A lone glycine sat among larger side chains at the site examined here, a patch of helix and strand on the UPF0102 protein E6J00_00110 from the Terrabacteria group. Its partner was a 67-residue minibinder, changed step by step, with each variant compared against the best design so far, called the parent sequence. Every structure and every binding effect described here was a computational prediction, not a measurement.

Target sequence: MTSSLGTSGEALAADHLRGLGYRILAADLRTPLGQLDLVAQDGETLVFVEVKARAGVGFGLPQEAVGYQKMRKLRQLAAYYLQRHPHRGPVRFDVVGLVVRDGRVNRLDHVKNAIES

Starting binder: MREVTRVEYSAKAVQWLERIDRLYKRLRRSPDKAAARRALERLMREAAGDLSPHNQRAFRGYIEQIR

In silico complex, binder last:
């Protein structure tokens, strides 16, 4: 169940971003420093997206579940990616939160620029 | 300023999106890209009554990535 939900979660996040016109460049990208959930292009902006699933009825925005250390890690992962995939435009960090009820995603919250660069 | 966008999903919409994702993953390996795109377009038409306009736009993104 967890693997099935995890796969669906990233697929739903990618669906959402495609619906906004983003192009998905990478998903579940493993690096020596850790994993990047999604990398996308929003026009000229390269976007690193963290996908978080949570259960229940929490009211907090999904960036509230991304702690300071995870934010630093995400920046390190982005720097690693950029060394291998040069990009000469803006860079942005987004969070997509998925609210899961009864084993199914019920809602998606997308916070653009959740980590200030 | 942060922008926050919310999308709600019915259980039926999630089921359709999972089916579309599975079919896409099989069809992206197809040597006949036009047939693959047509198959996904047919599935989208079957799902349309259960998908929001946002979800339908997202599905178009899958189809475009088969090129």
């Amino acid at each position: 169940m967890t693997s099935s939900l995890g796969t669906s979660g990233e697929a739903l996040a990618a669906d959402h971003l495609r619906g906004l016109g983003y192009r998905i460049l990478a998903a579940d990208l493993r690096t020596p420093l850790g994993q990047l959930d999604l990398v996308a292009q929003d026009g000229e902006t390269l976007v690193f997206v963290e996908v978080k699933a949570r259960a229940g009825v929490g009211f907090g925005l999904p960036q509230e579940a991304v702690g300071y250390q995870k934010m630093r890690k995400l920046r390190q992962l982005a720097a690693y990616y950029l060394q291998r995939h040069p990009h000469r435009g803006p860079v942005r960090f987004d969070v997509v939160g998925l609210v899961v009820r009864d084993g199914r995603v019920n809602r998606l919250d997308h916070v653009k620029n959740a980590i200030e660069s | 300023m942060r922008e926050v966008t919310r999308v709600e999903y019915s259980a039926k919409a999630v089921q359709w999106l999972e089916r579309i994702d599975r079919l896409y993953k099989r069809l992206r390996r197809s040597p006949d890209k036009a047939a693959a795109r047509r198959a996904l377009e047919r599935l989208m038409r079957e799902a349309a009554g259960d998908l929001s306009p946002h979800n339908q736009r997202a599905f178009r993104g899958y189809i475009e990535q088969i090129r």

Engineered into the starting binder, the A58K replacement loosened predicted binding. It put a long, positively charged side chain in place of a methyl group on the binder's third helix. Neither sequence could be placed on the target with confidence, so no contact explained the loss. The starting binder remained the parent sequence.

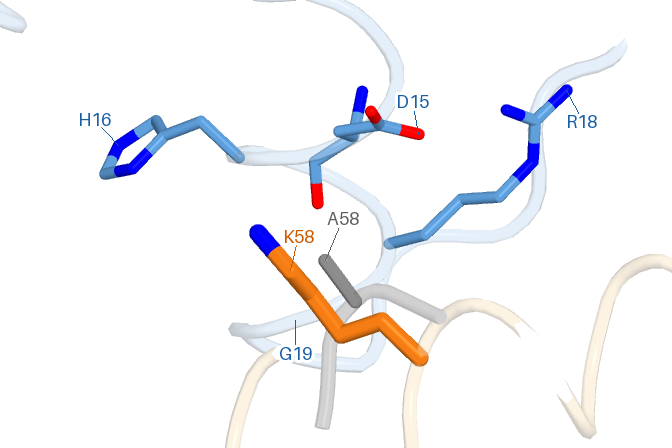
A58K is shown with target D15, H16, R18 and G19, with the old side chain in gray, the new one in orange and the target residues in blue. Each close-up shows one of several predicted models, with close polar atoms joined by dashes; only those that persist from model to model count as bonds in the text.

For E3L+R6F+V7I+L17A, the prediction was a setback. The step traded two charged residues on the binder's strand for hydrophobic ones, enlarged V7 on the same strand and shortened L17 on the first helix. The binder still had no reliable position on the target, and the loss could not be assigned to any one replacement.

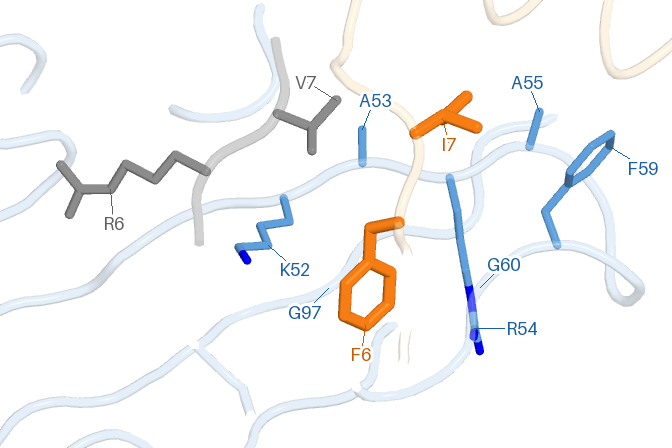
R6F and V7I are shown with target K52, A53, R54, F59 and G97, with the old binder laid onto the new pose.

When the T5H variant was examined, its computed binding was about level with the parent sequence. An imidazole ring replaced a small, branched side chain on the binder's strand, but the arrangement of the complex was uncertain both before and after. The replacement was not carried forward.

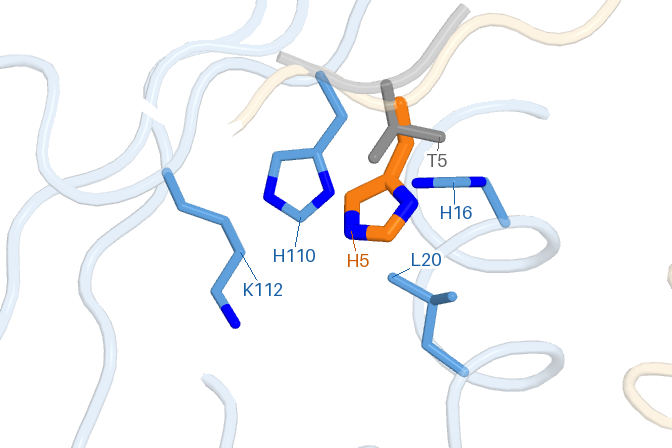
T5H is shown with target H16, L20, H110 and K112.

A58G pushed predicted binding sharply upward. A well-defined complex appeared, in which G58 on the binder's third helix just grazed target D15, R18 and G19, the glycine of the site. Glycine usually costs a helix some stability, so the likely benefit was room: without the methyl group, the binder's helix could lie close against the target's. That reading also fitted the loss with the larger lysine.

In this complex the binder's strand paired with the target strand running from N106 to K112, while its first and third helices met the target helix. A58G became the parent sequence.

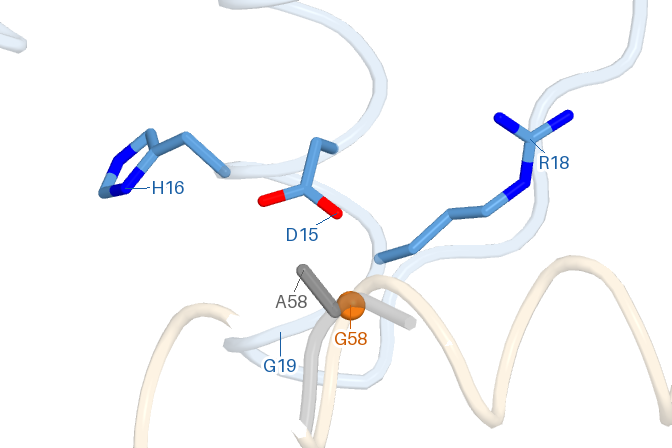
A58G is shown with target D15, H16, R18 and G19.

Under V4L+Y9M+N55R+Q65T, the modelled affinity fell steeply. On the parent's strand, V4 had rested on target V111, and Y9 had lain against target L12 and V105 through L108. On its third helix, N55 had hydrogen-bonded to target D15, and Q65 to target R18 and the backbone of I24. The variant had no dependable placement. Losing the aromatic ring was a plausible cause, but the step disturbed too many parts of the interface to tell.

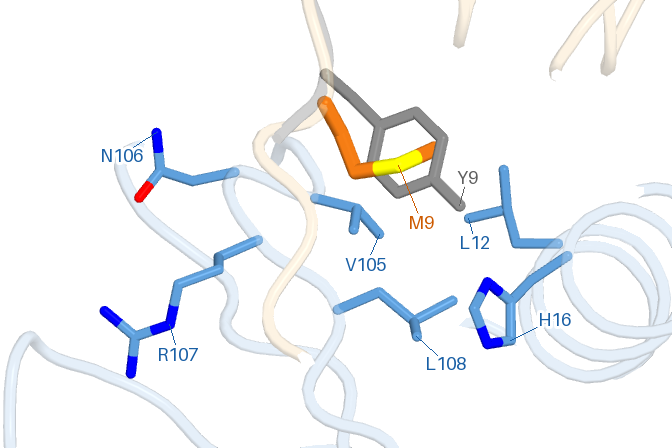
Y9M is shown with target L12, H16 and V105 through L108.

Introduced into the parent sequence, H54I weakened predicted binding. H54, on the binder's third helix, had hydrogen-bonded to both the side chain and the backbone of target H16, and had packed against target H16, G19 and L20. Isoleucine kept only the contact with G19. Its side chain cannot form hydrogen bonds, which suggested that this spot suited a flat, polar ring better than plain hydrophobic bulk.

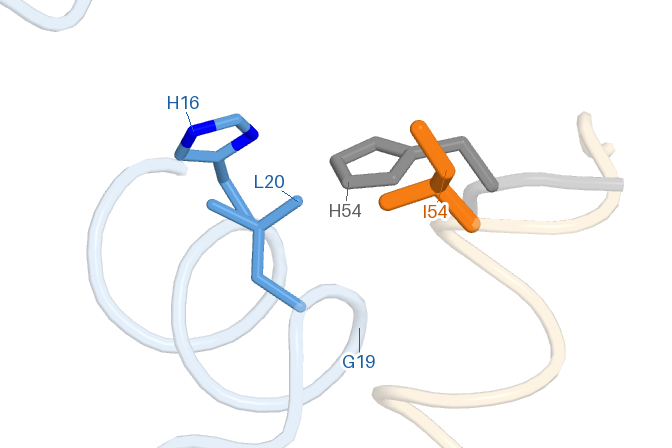
H54I is shown with target H16, G19 and L20.

The computed verdict on E3N+V7L+E8V+Q65F was a large setback. Along the binder's strand, E3 had formed a salt bridge and a backbone hydrogen bond with target K112, V7 had paired with target L108, and E8 had leaned on target R107. The step removed acidic side chains facing basic ones, and phenylalanine could not reproduce the hydrogen bonds of binder Q65. No credible complex remained. Poorer charge matching may have contributed, although none of these replacements was tested alone.

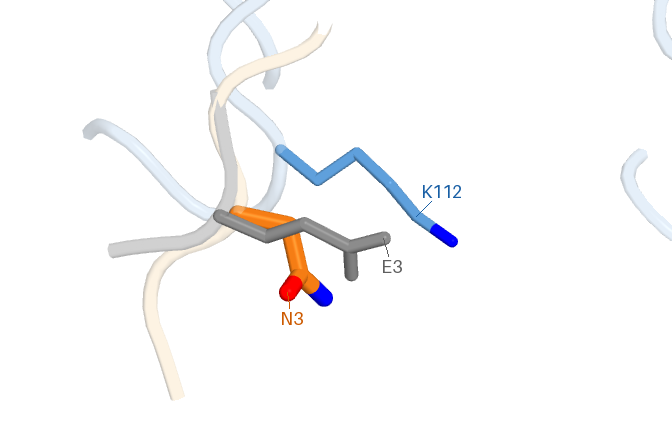
E3N is shown with target K112.

For the Y9T variant, predicted binding showed a loss relative to the parent sequence. Threonine preserved the strand's backbone hydrogen bond to target N106 and still touched target L12, but it gave up the tyrosine's packing along target V105 through L108. Binder T5 also lost its contact with target H16. Threonine generally suits a strand, so the loss probably reflected the surface that the larger ring had covered.

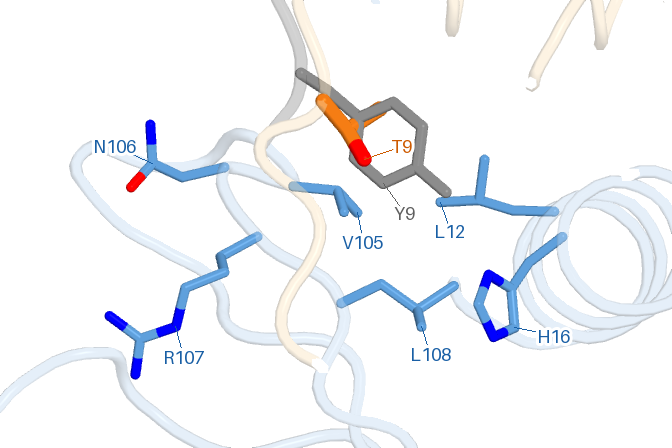
Y9T is shown with target L12, H16 and V105 through L108.

V7E drove the expected binding far downward. V7, in the middle of the binder's strand, had packed against target L108 while their backbones hydrogen-bonded. With glutamate there, the binder no longer settled into a clear position. The likely reason was that a charged group had been placed against a hydrophobic side chain, at the cost of a branched residue well suited to strand pairing.

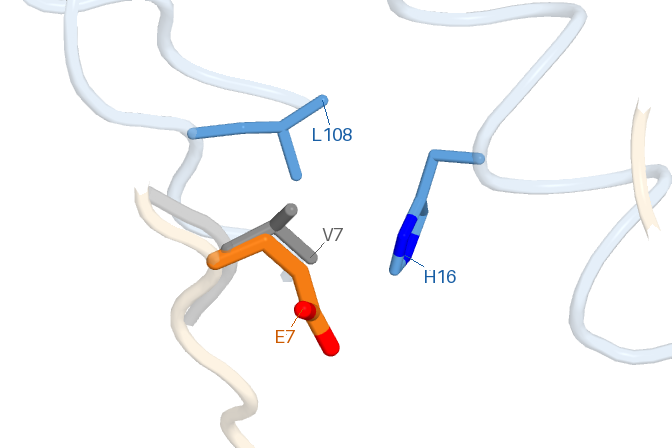
V7E is shown with target H16 and L108.

Under T5Y+V7W+L17N+R57N, predicted affinity dropped a long way. Binder T5 and V7 had paired with target H110 and L108, with T5 also touching target H16. L17 on the first helix had packed against target L12 and D15, and R57 on the third had hydrogen-bonded to the backbone of target G19. The variant could not be placed reliably. Large rings may have crowded the paired strands, and asparagine was a poor substitute for leucine's hydrophobic surface, but these effects could not be separated.

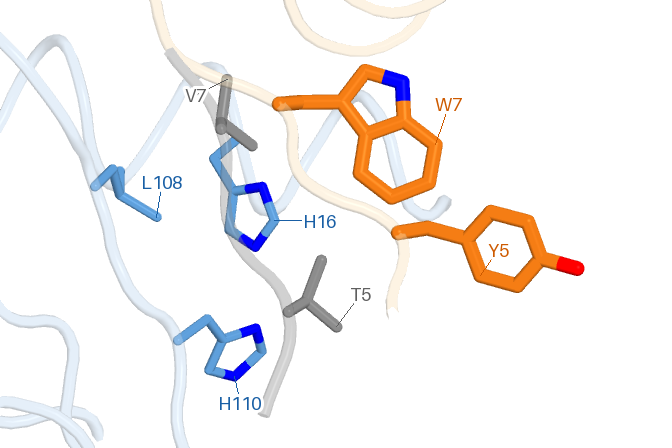
V7W and T5Y are shown with target H16, L108 and H110, with the variant laid onto the earlier design's pose.

Built into the parent sequence, D21E loosened modelled binding. The replacement kept the negative charge on the binder's first helix and lengthened the side chain by one methylene group. Both residues packed against target A11, so the contacts did not explain the loss. Aspartate stayed.

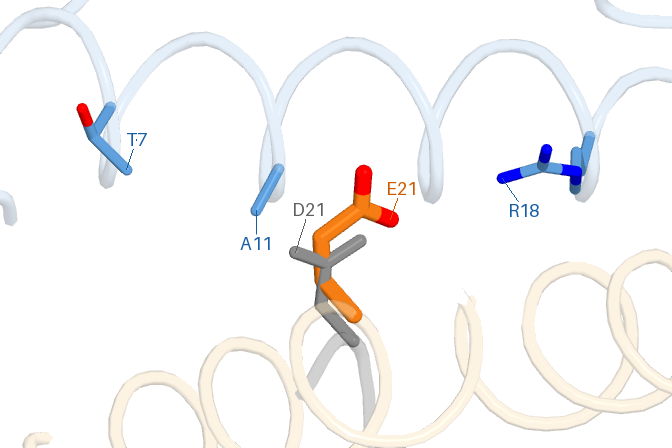
D21E is shown with target T7, A11 and R18.

For Y9G, the prediction was a severe setback. The replacement removed the whole side chain that had spanned target L12 on the helix and V105 through L108 on the strand, and the complex lost its definition. Glycine probably also made the binder's strand more flexible. Together with the smaller loss for threonine, this suggested that position 9 needed both a steady backbone and a broad packing surface.

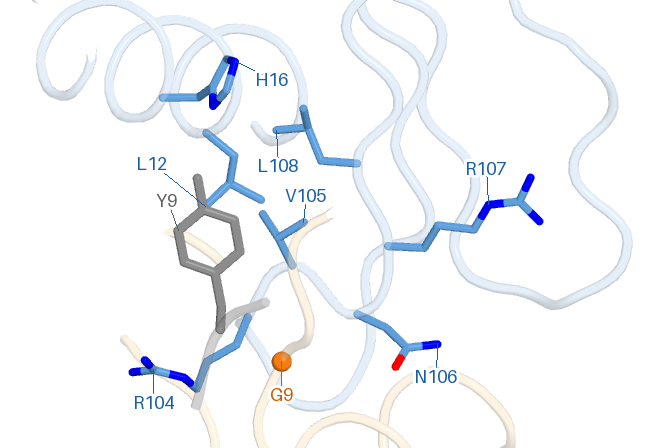
Y9G is shown with target L12, H16 and R104 through L108.

When Q65E was examined, the result was a predicted gain in binding over the parent sequence. Near the end of the binder's third helix, glutamine had hydrogen-bonded to target R18 and to the backbone of target I24. Glutamate, almost the same size, exchanged those bonds for a salt bridge with R18. Pairing with the arginine's charge apparently outweighed the lost backbone bond. The parent sequence now carried A58G+Q65E.

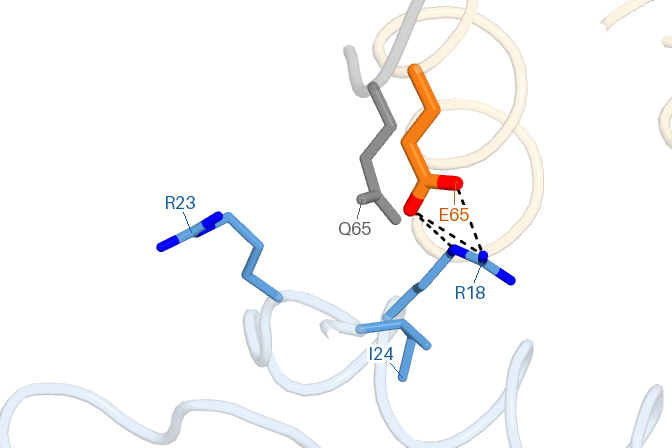
Q65E is shown with target R18, R23 and I24.

V7E+A11G+D21S+F59D pushed computed binding steeply downward. In the parent sequence, binder V7 had paired with target L108. On the first helix, binder A11 had touched target R104 and binder D21 had touched target A11, while F59 on the third helix had made a hydrogen bond involving the backbone with target D15. The variant had no trustworthy arrangement. V7E had already caused a large loss alone and might have sufficed here, though a new acidic residue near target D15 could have added repulsion.

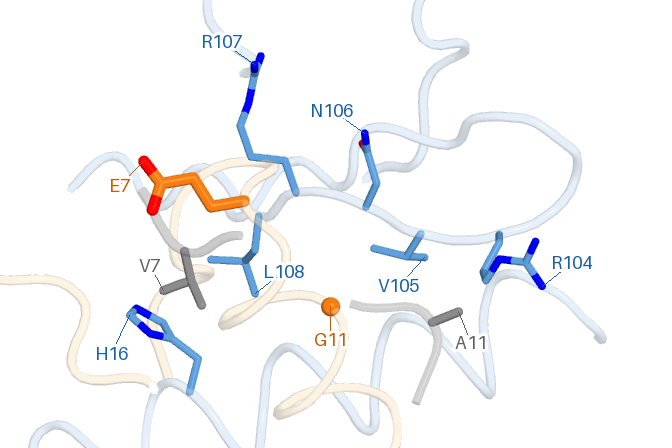
V7E and A11G are shown with target H16 and R104 through L108, with the variant laid onto the earlier design's pose.

Under V14L, the predicted affinity moved downward. Valine on the binder's first helix had only brushed target V105, whereas leucine packed against target L12, R104 and V105. At the same time, binder Y9 lost its packing on target N106. The larger side chain may have intruded on the tyrosine's space, so that the added contact came at a neighbour's expense. Valine was retained.

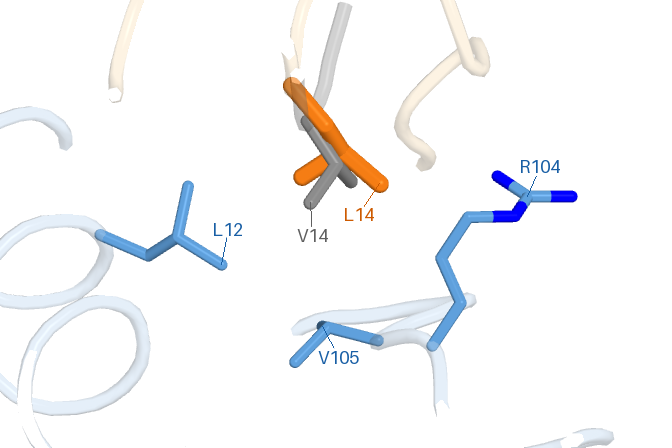
V14L is shown with target L12, R104 and V105.

Engineered into the parent sequence, R6N+E8G+R57K+E65D greatly loosened predicted binding. On the binder's strand, N6 made a hydrogen bond to target D109 where arginine had made a salt bridge, and G8 gave up the packing on target R107. On the third helix, K57 touched target G19 without the arginine's hydrogen bond to its backbone, while D65 kept the salt bridge to target R18. Binder T5 also lost contact with target H16. The complex stayed well defined, and several weakened contacts plus a flexible glycine in the strand may have added up to the loss.

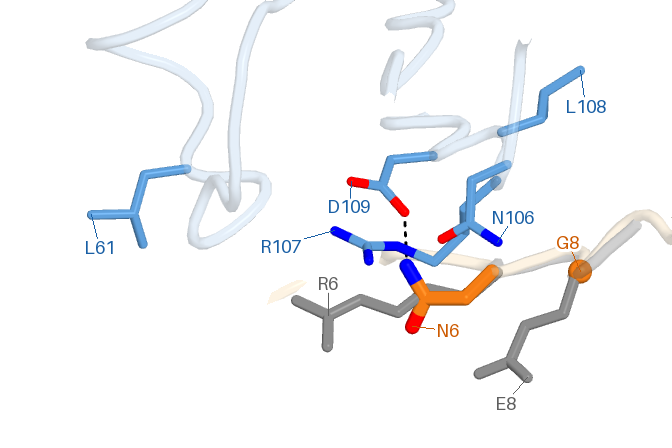
R6N and E8G are shown with target L61 and N106 through D109.

The modelled outcome for K25R was a setback. Lysine and arginine at this position on the binder's first helix each made only glancing contact with target T7. Binder Y9 even gained a backbone hydrogen bond with target R104, so the contacts offered no clear reason for the loss. The parent sequence was unchanged.

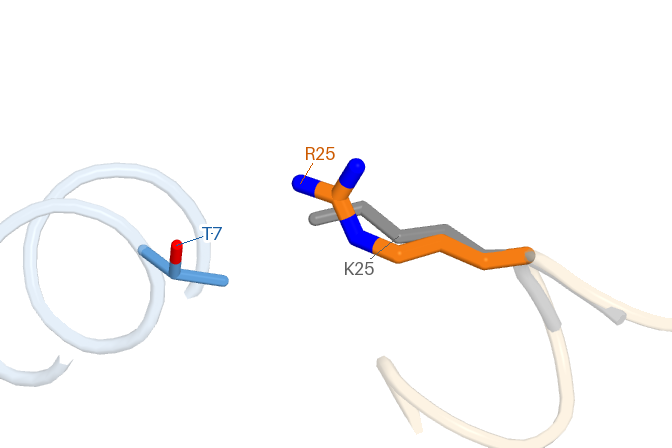
K25R is shown with target T7.

For the R6G+L17I+K25Y+Y62A variant, computed binding showed a gain over the parent sequence. On the binder's strand, G6 gave up the salt bridge with target D109 but also removed a positive charge from beside target R107. On the first helix, I17 kept the leucine's contacts with target L12 and D15 and added target A11, while Y25 only skimmed target A27. On the third helix, A62 still met target R18 but no longer packed against target D15.

Elsewhere, binder V14 gained packing on target L12, and binder T5 lost it on target H16. Relief of charge repulsion and a closer fit between the helices were both plausible reasons, but no single replacement could take the credit. All four were carried forward.

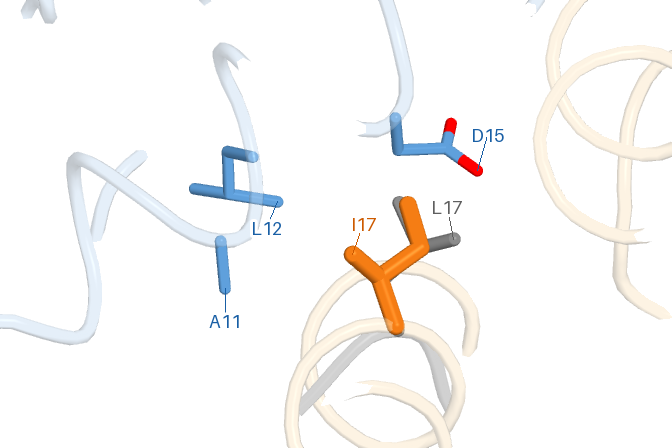
L17I is shown with target A11, L12 and D15.

M1K+G6I+Y9W+I17V sent predicted binding sharply downward. M1, at the binder's flexible end, had made no lasting contact, and G6 had only grazed the target strand. Binder Y9 and I17, however, had both packed against target L12 and nearby residues, and the step enlarged one while shortening the other. The variant lost its clear placement. A poorer fit around L12 was a reasonable guess, but the result did not isolate tryptophan or any other replacement.

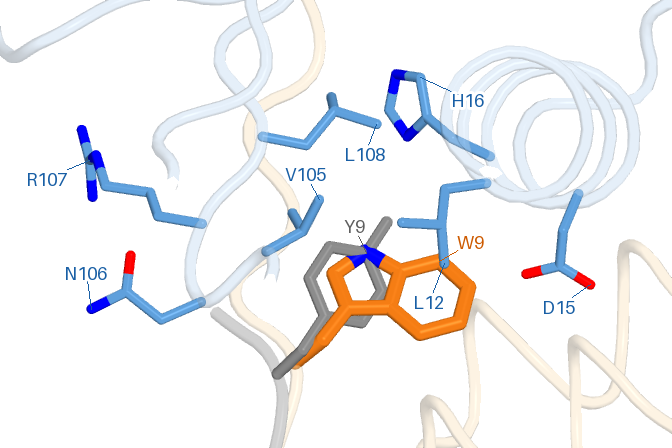
Y9W is shown with target L12, D15, H16 and V105 through L108, with the variant laid onto the earlier design's pose.

The best design overall was R6G+L17I+K25Y+A58G+Y62A+Q65E. It was predicted to bind far better than the starting binder, and its interface was modelled with confidence.

Final binder: MREVTGVEYSAKAVQWIERIDRLYYRLRRSPDKAAARRALERLMREAAGDLSPHNQRGFRGAIEEIR

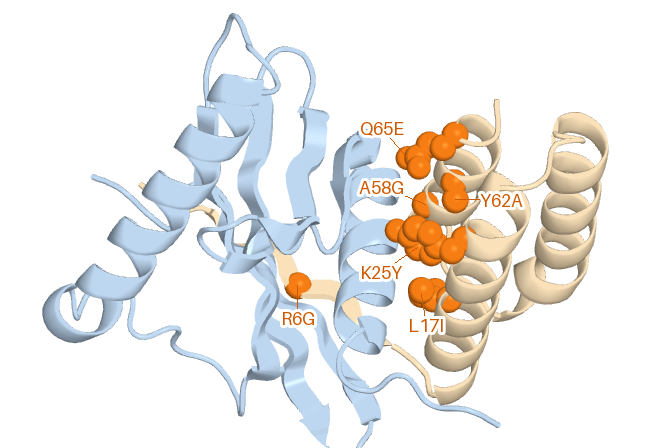
The whole final complex is shown with the target in pale blue, the binder in pale orange and the side chains that differ from the start as orange spheres.

The predictions favored a binder that paired a strand with the target's strand and laid helices against the neighbouring target helix. Binder positions 3, 5, 7 and 9 made the backbone hydrogen bonds to target K112, H110, L108 and N106. Single replacements supported a hydrophobic, branched valine at position 7 and a tyrosine at position 9, whose ring reached across to target L12. Glutamates at binder positions 3 and 8 matched target K112 and R107, and isoleucine at 17 covered part of the target helix, although these positions were only changed in combination.

On the binder's third helix, the predictions favored glycine at 58, where the target helix came close, a hydrogen-bonding histidine at 54 facing target H16, and a glutamate at 65 facing target R18. Binder N55 and R57 added hydrogen bonds to target D15 and the backbone of G19, though neither was tested alone. The changes to avoid, as modelled, were a side chain at 58, a negative charge at 7, a small residue at 9 and a purely hydrophobic one at 54. Even modest enlargements at 14 and 21, or arginine for lysine at 25, lowered predicted binding, so close fit and matched polar groups appeared to matter more to this target than added bulk.